# Shaping a nanobody against the flagellar assembly factor FliW

The target is FliW from *Austwickia chelonae*, with the sequence used here: MTATAERTSATVHMPAGMVGFPESTEFSLVEIESGVYEMLSSQDDELGFVVITPEPYFPDYDPIIDKATAERLEITDPSDAVVLLVVNIGSEEEAPVANLLAPIIVNKATHTATQVVLGDQEWPLRATIPLG

The starting binder is a nanobody of 117 residues: EVQLVESGGGLVQTGGSLRLSCTASGSITSFLHMGWYRQVPGTQYELVAGIWYNGRTSYEDSVKGRFTISRDNAKNTLYLQMNSLKPEDTGMYYCAGTAMFGGGFSWGQGTQVTVSS

Here is the predicted structure of the unmutated complex.
């Protein structure tokens, strides 16, 4: 077997799945453009999301991750984590919107991630972004 | 769910051209982003060319100026025109699209492109 056949793509392991998709626990990230990815289920070939890193679009975004989540992800320092935001088209906005209320938090070293709903913080569910 | 079927692959000599088609079972205007992805055996998938819901296109650097992505919304078809083909363009080409909401994703079965020296 060639060495490259076993190194297909970056993976993200989500033991609790995505909100609405608790059984989808394994994903691949494919970069579409700088800071924009497709996050594709390796278990369900009909499931995938567009996700972004927040820094280019929301420089003031500063989600507070609770202790239980940090412990599950084995994150001890904010620099150990990457944040990904799910993007959809807002029907009223007729434009791409990012979900700042429910970020995906990824441990950079282990590639383990969880989607967290920040219900006690004032981040928007639908923030317009200039994709497209 | 929208199904995607690719066609138009084949064997072509260096310098040749191919046109790939991707026909959708439903409206392609339901996608936030569609694209052509390729995989050379033993490598990762890479986005070759993409098109956003509003028509903006993007291209991987090695294909700029040679490949053109386009779509025909009335025919629910995405195209990839590939000119000046090189052996390194050889691979399985997939059409894929991410839905505007709800986590929907469509991925075709692929069409083989082989560029001979």
């Amino acid at each position: 077997m060639t060495a490259t056949a076993e190194r297909t793509s970056a993976t993200v392991h989500m033991p609790a799945g995505m909100v609405g998709f608790p059984e989808s626990t394994e994903f691949s990230l494919v970069e579409i453009e700088s800071g924009v990815y497709e996050m594709l289920s390796s278990q369900d070939d009909e499931l995938g999301f567009v996700v972004i890193t927040p820094e280019p679009y929301f420089p003031d975004y500063d989600p507070i991750i609770d202790k239980a989540t940090a412990e599950r992800l084995e994150i001890t320092d904010p620099s150990d984590a990457v944040v990904l935001l799910v993007v959809n088209i807002g029907s009223e906005e007729e434009a791409p919107v990012a979900n700042l209320l429910a970020p995906i938090i990824v441990n950079k070293a282990t590639h383990t991630a969880t989607q967290v709903v920040l219900g006690d913080q004032e981040w928007p569910l639908r923030a317009t972004i200039p994709l497209g | 769910e929208v199904q995607l079927v690719e066609s138009g692959g084949g064997l072509v000599q260096t310098g040749g051209s191919l046109r790939l088609s991707c026909t959708a079972s439903g409206s392609i205007t339901s996608f936030l982003h569609m694209g052509w992805y390729r995989q050379v055996p033993g490598t990762q998938y890479e986005l070759v060319a993409g098109i956003w819901y509003n028509g903006r296109t993007s291209y991987e650097d090695s294909v700029k100026g040679r490949f053109t992505i386009s779509r025909d919304n009335a025919k629910n078809t995405l195209y990839l025109q590939m000119n000046s083909l090189k052996p390194e363009d050889t691979g399985m080409y997939y059409c894929a699209g991410t839905a505007m909401f709800g986590g929907g994703f469509s991925w075709g079965q692929g069409t083989q492109v082989t560029v001979s020296s």

The site lies across several FliW strands and their neighboring loops. It mixes hydrophobic target residues, including Ile32, Leu40, Val50, Ile89 and Pro96, with the acidic Glu33, Glu38 and Glu46. The nanobody meets it with all three binding loops (CDR1, CDR2 and CDR3) and part of its framework. Residues are numbered sequentially along each chain, not by an antibody scheme.

Every structure and binding effect described here is a computational prediction rather than a laboratory measurement. Each variant is made from, and compared with, the best design up to that point, called the working design.

## CDR2 aromatics and CDR3 glycines

Between the starting design and its W52L variant, the better predicted binder is the starting design, by a wide margin. The binder's Trp52 rests against Val36 and the last two target residues, Leu131 and Gly132. With leucine, no reliable binding pose emerges. In this setting, the broad indole ring may supply surface that a smaller side chain cannot replace.

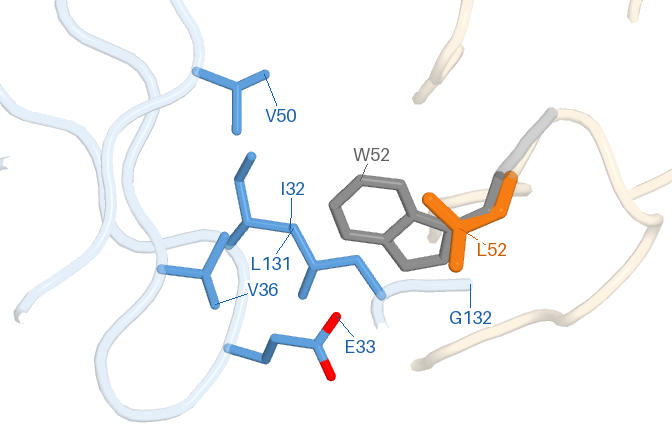
W52L laid onto the earlier pose, with the old side chain in gray, the new one in orange, and target residues including Val36, Leu131 and Gly132 in blue. Throughout, dashed lines are the polar contacts of just the one model drawn; the description keeps to bonds found in a majority of the models.

Next door, the substitution is Y53L, and predicted binding worsens sharply. The binder's Tyr53 lies against target Ile89 and Pro96, while the leucine variant has no convincing placement. Aromatic rings often stack well on proline, so hydrophobicity alone may not be enough here.

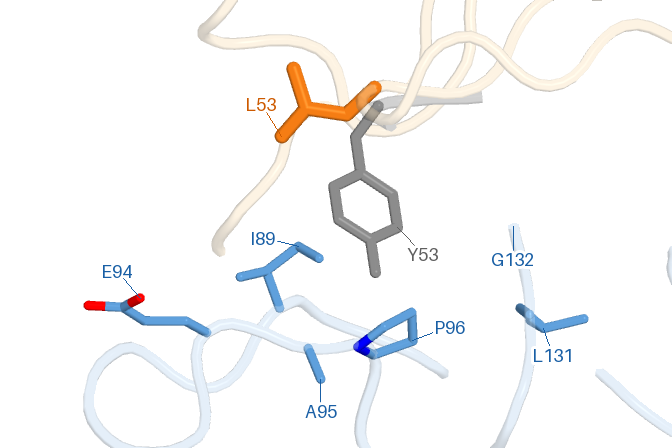
Y53L superposed on the earlier pose, near target Ile89, Pro96 and Leu131.

The computed effect of G102D, in CDR3, is detrimental. The binder's Gly102 only grazes target Phe21 and Asn88, and the variant's pose is too uncertain to show what aspartate does. Adding negative charge near an acidic target could be costly, as could losing glycine's flexibility.

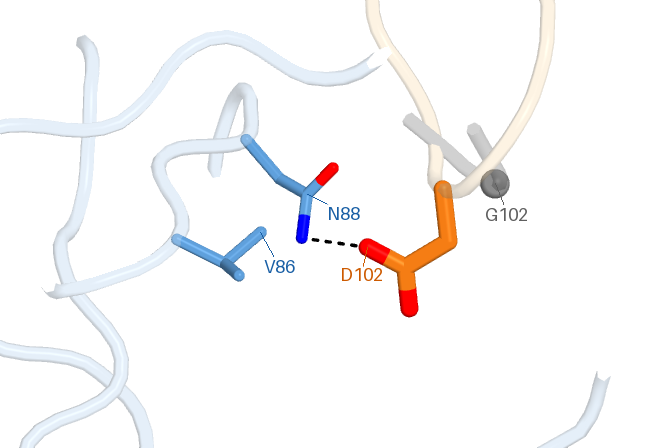
G102D beside target Val86 and Asn88.

Given W52Y, the nanobody is expected to bind far worse. Tyrosine keeps an aromatic ring where tryptophan meets target Val36, Leu131 and Gly132, yet the complex is no longer well defined. Aromatic character by itself apparently does not reproduce tryptophan's fit.

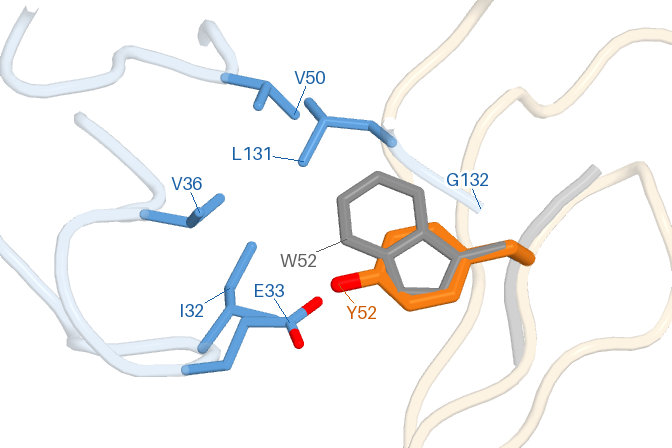
W52Y laid onto the earlier pose, among target Ile32, Val36, Leu131 and Gly132.

With G104R, the binder is predicted to outperform the starting design by a large margin. Arginine, like the glycine before it, only brushes target Glu46 and Gly48, although the binder's Trp52 gains contacts with target Ile32 and Val50. The local contacts do not explain so large a gain. A positive charge may suit the acidic surroundings, or replacing glycine may steady the loop. This variant becomes the working design.

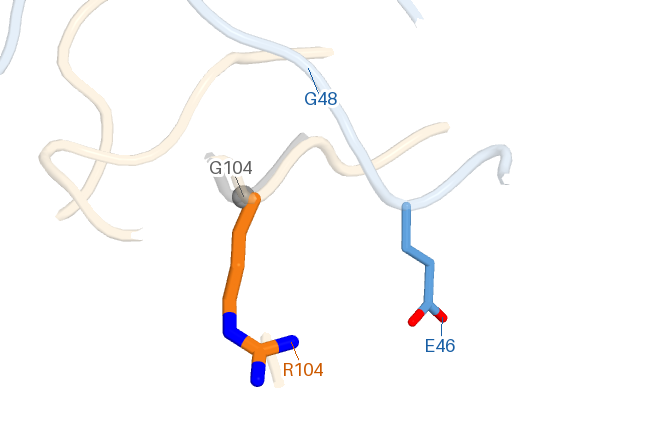
G104R alongside target Glu46 and Gly48.

Of the working design and its S58A/G103S variant, the working design is modelled as much the better binder. Binder position 58 goes from skimming target Ile32 and Glu33 to skimming only Glu33. Ser103 keeps glycine's backbone hydrogen bond to target Gly48 and adds contact with target Phe21 and Phe49, while the binder's Arg104 forms a salt bridge to target Glu46. However, the binder's Trp52 loses target Val50 and its Thr98 loses target Phe49. A side chain at 103 may disturb nearby packing, though the two substitutions cannot be separated here.

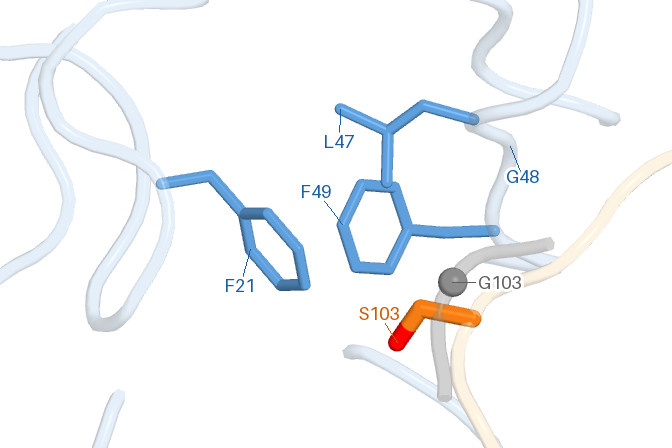
G103S with target Phe21, Gly48 and Phe49.

## The hydrophobic patch and the surface around target Glu38

For L32F/F101L, the prediction is that binding improves. In CDR1, Leu32 touches target Val50 and Val87, and phenylalanine keeps both while reaching on to Asn88, Ile89 and Pro96. In CDR3, Phe101 leans on target Ile89, whereas its leucine replacement has no lasting contact. The binder's Met100 also picks up target Ser91 and Glu92, and its Thr98 loses target Phe49. Fuller coverage of the hydrophobic patch by Phe32 is a plausible explanation, but the gain belongs to the pair, and both are carried forward.

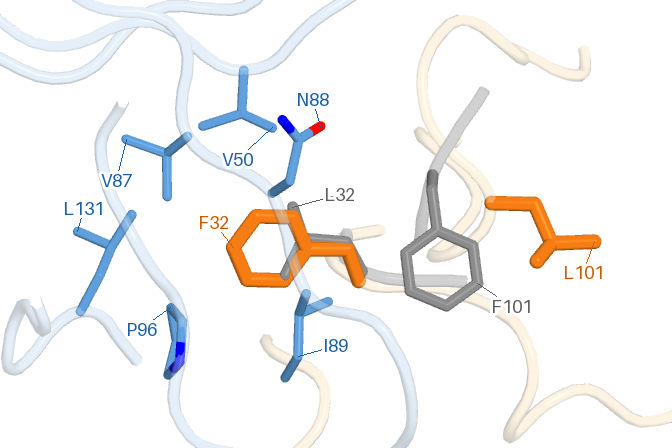
L32F/F101L with target Val50, Val87, Asn88, Ile89 and Pro96.

The modelled effect of Y53F/T98Y is strongly unfavorable. In the working design, Tyr53 contacts target Ile89, Glu92 and Pro96, and Thr98 hydrogen-bonds to target Glu38 while sitting against target Val50. The variant cannot be placed with confidence. Tyrosine may be too bulky for threonine's niche, though the hydroxyl lost at 53 could also matter.

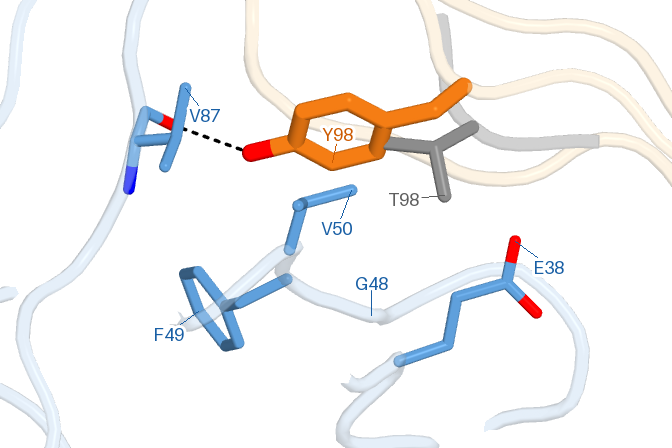
T98Y among target Glu38, Phe49 and Val50.

If the binder receives F32W/F105Y, it is predicted to bind much less well. Its Phe32 already spans the patch from target Val50 to Pro96, and its Phe105 lies against target Glu38 and Leu40, with a backbone hydrogen bond to Glu46. Enlarging both side chains leaves no dependable pose. Crowding at either position is one possible reason.

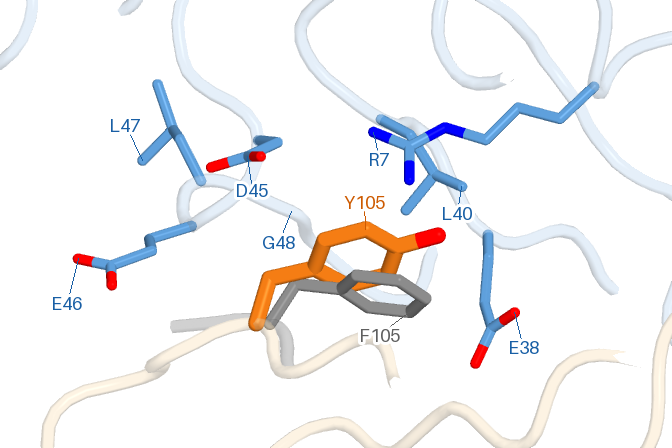
F105Y superposed on the earlier pose, near target Glu38, Leu40 and Glu46.

Carrying Y53F/S58N/F105A, the binder falls far short of the working design in predicted binding. Alanine removes the ring that covers target Glu38 and Leu40, position 53 loses its hydroxyl, and asparagine replaces a serine that scarcely reaches target Ile32 and Glu33. With no trustworthy pose to inspect, the loss cannot be assigned to any one of them.

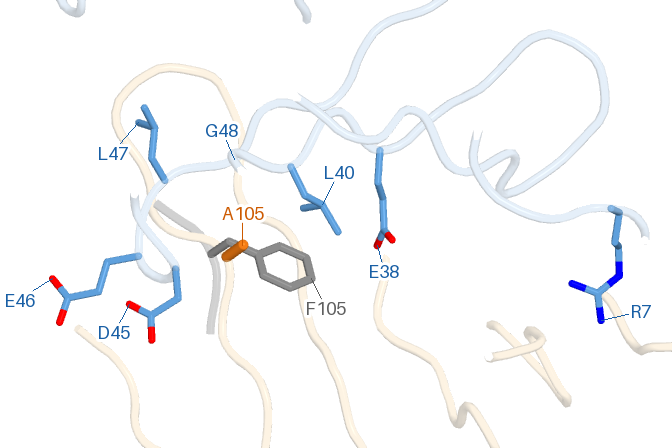
F105A with target Glu38, Leu40, Glu46 and Leu47.

## CDR3 along the target's Gly48 strand

Between the working design and the G103M variant, the better predicted binder is the working design. Methionine preserves the backbone hydrogen bond to target Gly48 and adds packing against target Phe21 and Phe49. The binder's Leu101 also reaches target Gly90, and its Arg104 pairs with target Glu46. These added contacts do not account for a decline. Together with the earlier serine variant, the result suggests that the loop sits best on this strand with glycine at 103.

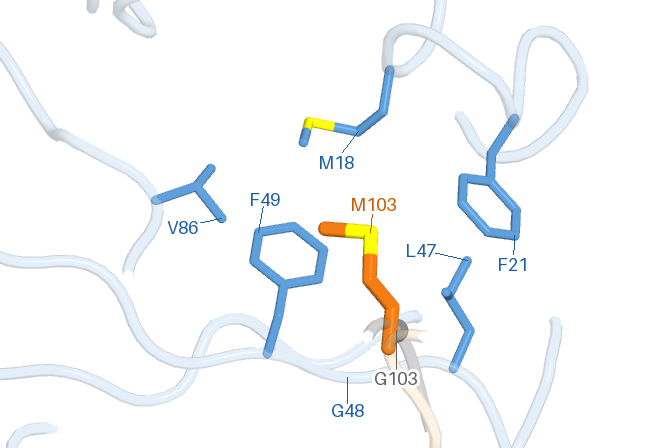
G103M near target Met18, Phe21, Gly48 and Phe49.

In the case of W52L/M100K/F105R, computed binding improves. Where Phe105 only presses against target Glu38, arginine forms a salt bridge with it. Arg105 also lies along target Leu40, Glu46, Leu47 and Gly48 and keeps the backbone bond to Glu46. The binder's Lys100 gives up methionine's contacts with target Ser91 and Glu92, but stays against Ile89 and makes a backbone hydrogen bond to it. Leu52 holds on to target Ile32 alone, losing tryptophan's contacts with Val36, Leu131 and Gly132 and its hydrogen bond to Glu33.

The whole pose shifts as well. The binder's His33, Gln44 and Leu47 gain contacts with target Glu38, Ser9 and Val30, respectively, while its Tyr37 leaves target Val30 and its Asn54 leaves target Gly132. W52L alone is very damaging in the starting design, so its effect seems to depend on context. Perhaps the new positive charges compensate for it, or the shifted pose relies less on the target's C-terminus. All three substitutions enter the working design.

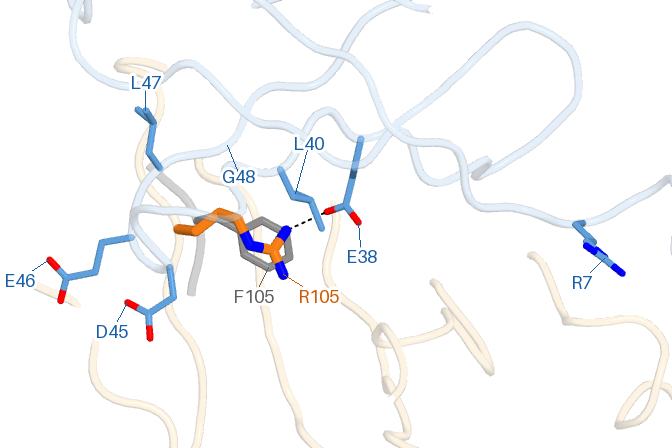
F105R with target Glu38, Leu40, Glu46, Leu47 and Gly48.

The effect of K100T/G102S/G103N on predicted binding is unfavorable. The binder's Thr100 touches target Val50 and Val87 in place of lysine's packing and backbone bond with Ile89. Ser102 loses glycine's faint contact with target Phe21 and Asn88, and Asn103 keeps the bond to target Gly48 while adding Phe49. Farther off, the binder's Phe32, Leu52 and Tyr53 lose target Asn88, Ile32 and Ile89, respectively. Remodelling this stretch of CDR3 appears to loosen the other loops.

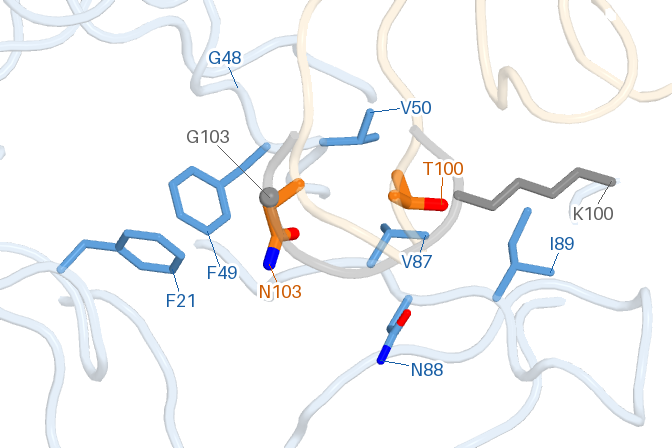
K100T and G103N with target Gly48, Phe49, Val50, Val87 and Ile89.

## The loops facing target Ile89 and Pro96

Given L52F/Y53E/L101Y, the nanobody is expected to bind far worse. Its Tyr53 rests on target Ile89, Pro96 and Leu131, but glutamate finds no stable partner. Phe52 touches target Glu33 as well as Ile32, and Tyr101 trades target Asn88 for Ser91 and Glu92, hydrogen-bonding to the latter's backbone. The pose moves, returning the binder's Asn54 to target Gly132 and drawing its Phe32 away from target Val87, Asn88 and Pro96. A carboxylate is probably a poor match for this hydrophobic patch, although the other substitutions may contribute.

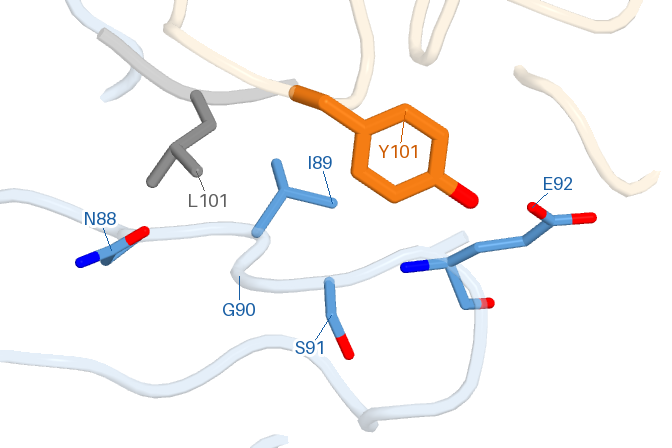
L101Y beside target Asn88, Ser91 and Glu92.

With Y53K/S58P/R104Y, the binder is predicted to underperform the working design severely. Lysine removes the ring at 53, proline replaces a serine that now hydrogen-bonds to the backbone of target Ile32, and tyrosine removes the positive charge near target Glu46. Any of these could hurt, and the resulting pose is too uncertain to distinguish among them.

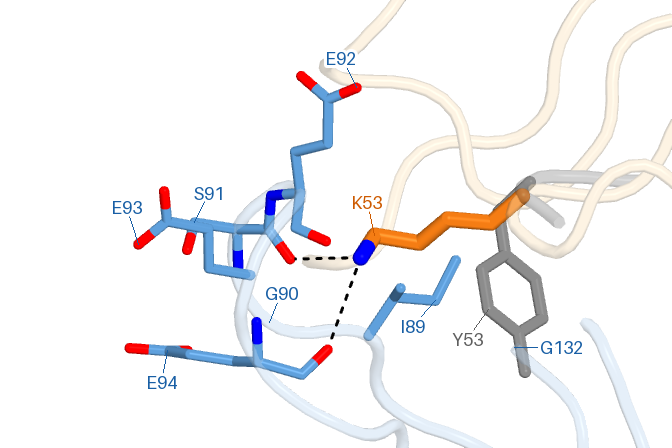
Y53K near target Ile89, Glu92, Glu93 and Glu94.

Of the working design and the F32I/H33G/Y53S variant, the working design is by far the better binder in the models. Its Phe32 and Tyr53 share target Ile89 and Pro96, while its His33 touches target Ile32 and hydrogen-bonds to target Glu38. The variant lacks all three rings and has no clear binding mode, plausibly because so much complementary surface disappears at once.

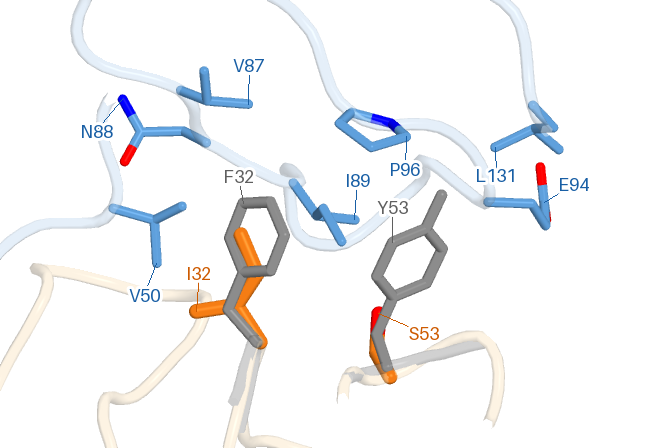
F32I and Y53S laid onto the earlier pose, with target Val50, Val87, Ile89 and Pro96.

## The interface as a whole

The best design overall carries L32F/W52L/M100K/F101L/G104R/F105R. Its interface is modelled with confidence, and it is predicted to bind far better than the starting nanobody.

Its sequence is: EVQLVESGGGLVQTGGSLRLSCTASGSITSFFHMGWYRQVPGTQYELVAGILYNGRTSYEDSVKGRFTISRDNAKNTLYLQMNSLKPEDTGMYYCAGTAKLGGRRSWGQGTQVTVSS

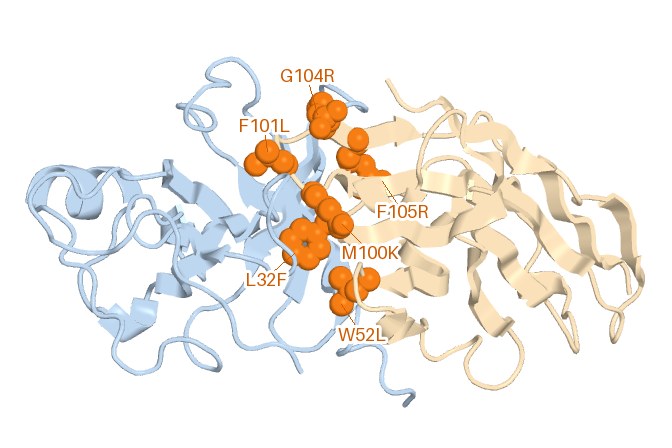
The whole final complex, with FliW in pale blue, the nanobody in pale orange, and the side chains that differ from the start as orange spheres.

The predictions favor aromatic cover for FliW's hydrophobic patch around Val50, Ile89 and Pro96, supplied by the binder's Phe32 and Tyr53. Every variant that replaces Tyr53 fares much worse, although only Y53L tests that position alone.

They also favor positive and polar partners for the target's acids. Target Glu38 takes a salt bridge from the binder's Arg105 and hydrogen bonds from its His33, Tyr37 and Thr98, while target Glu33 pairs with the binder's Arg56. Arginine at binder position 104 is the one substitution shown to help on its own, despite making little direct contact. CDR3 is further held by backbone hydrogen bonds from positions 100, 103 and 105 to target Ile89, Gly48 and Glu46.

The models argue against replacing the binder's Gly102 or Gly103, even when a side chain adds contacts. Less directly, they argue against tyrosine at 98 and against enlarging the rings at 32 and 105 together. Position 52 depends on its surroundings, with tryptophan preferred in the starting design and leucine accepted in the shifted pose alongside Lys100 and Arg105. Overall, the favored binder has aromatic rings on the hydrophobic patch, positive charge near the glutamates, and a CDR3 backbone free to lie against the target strand.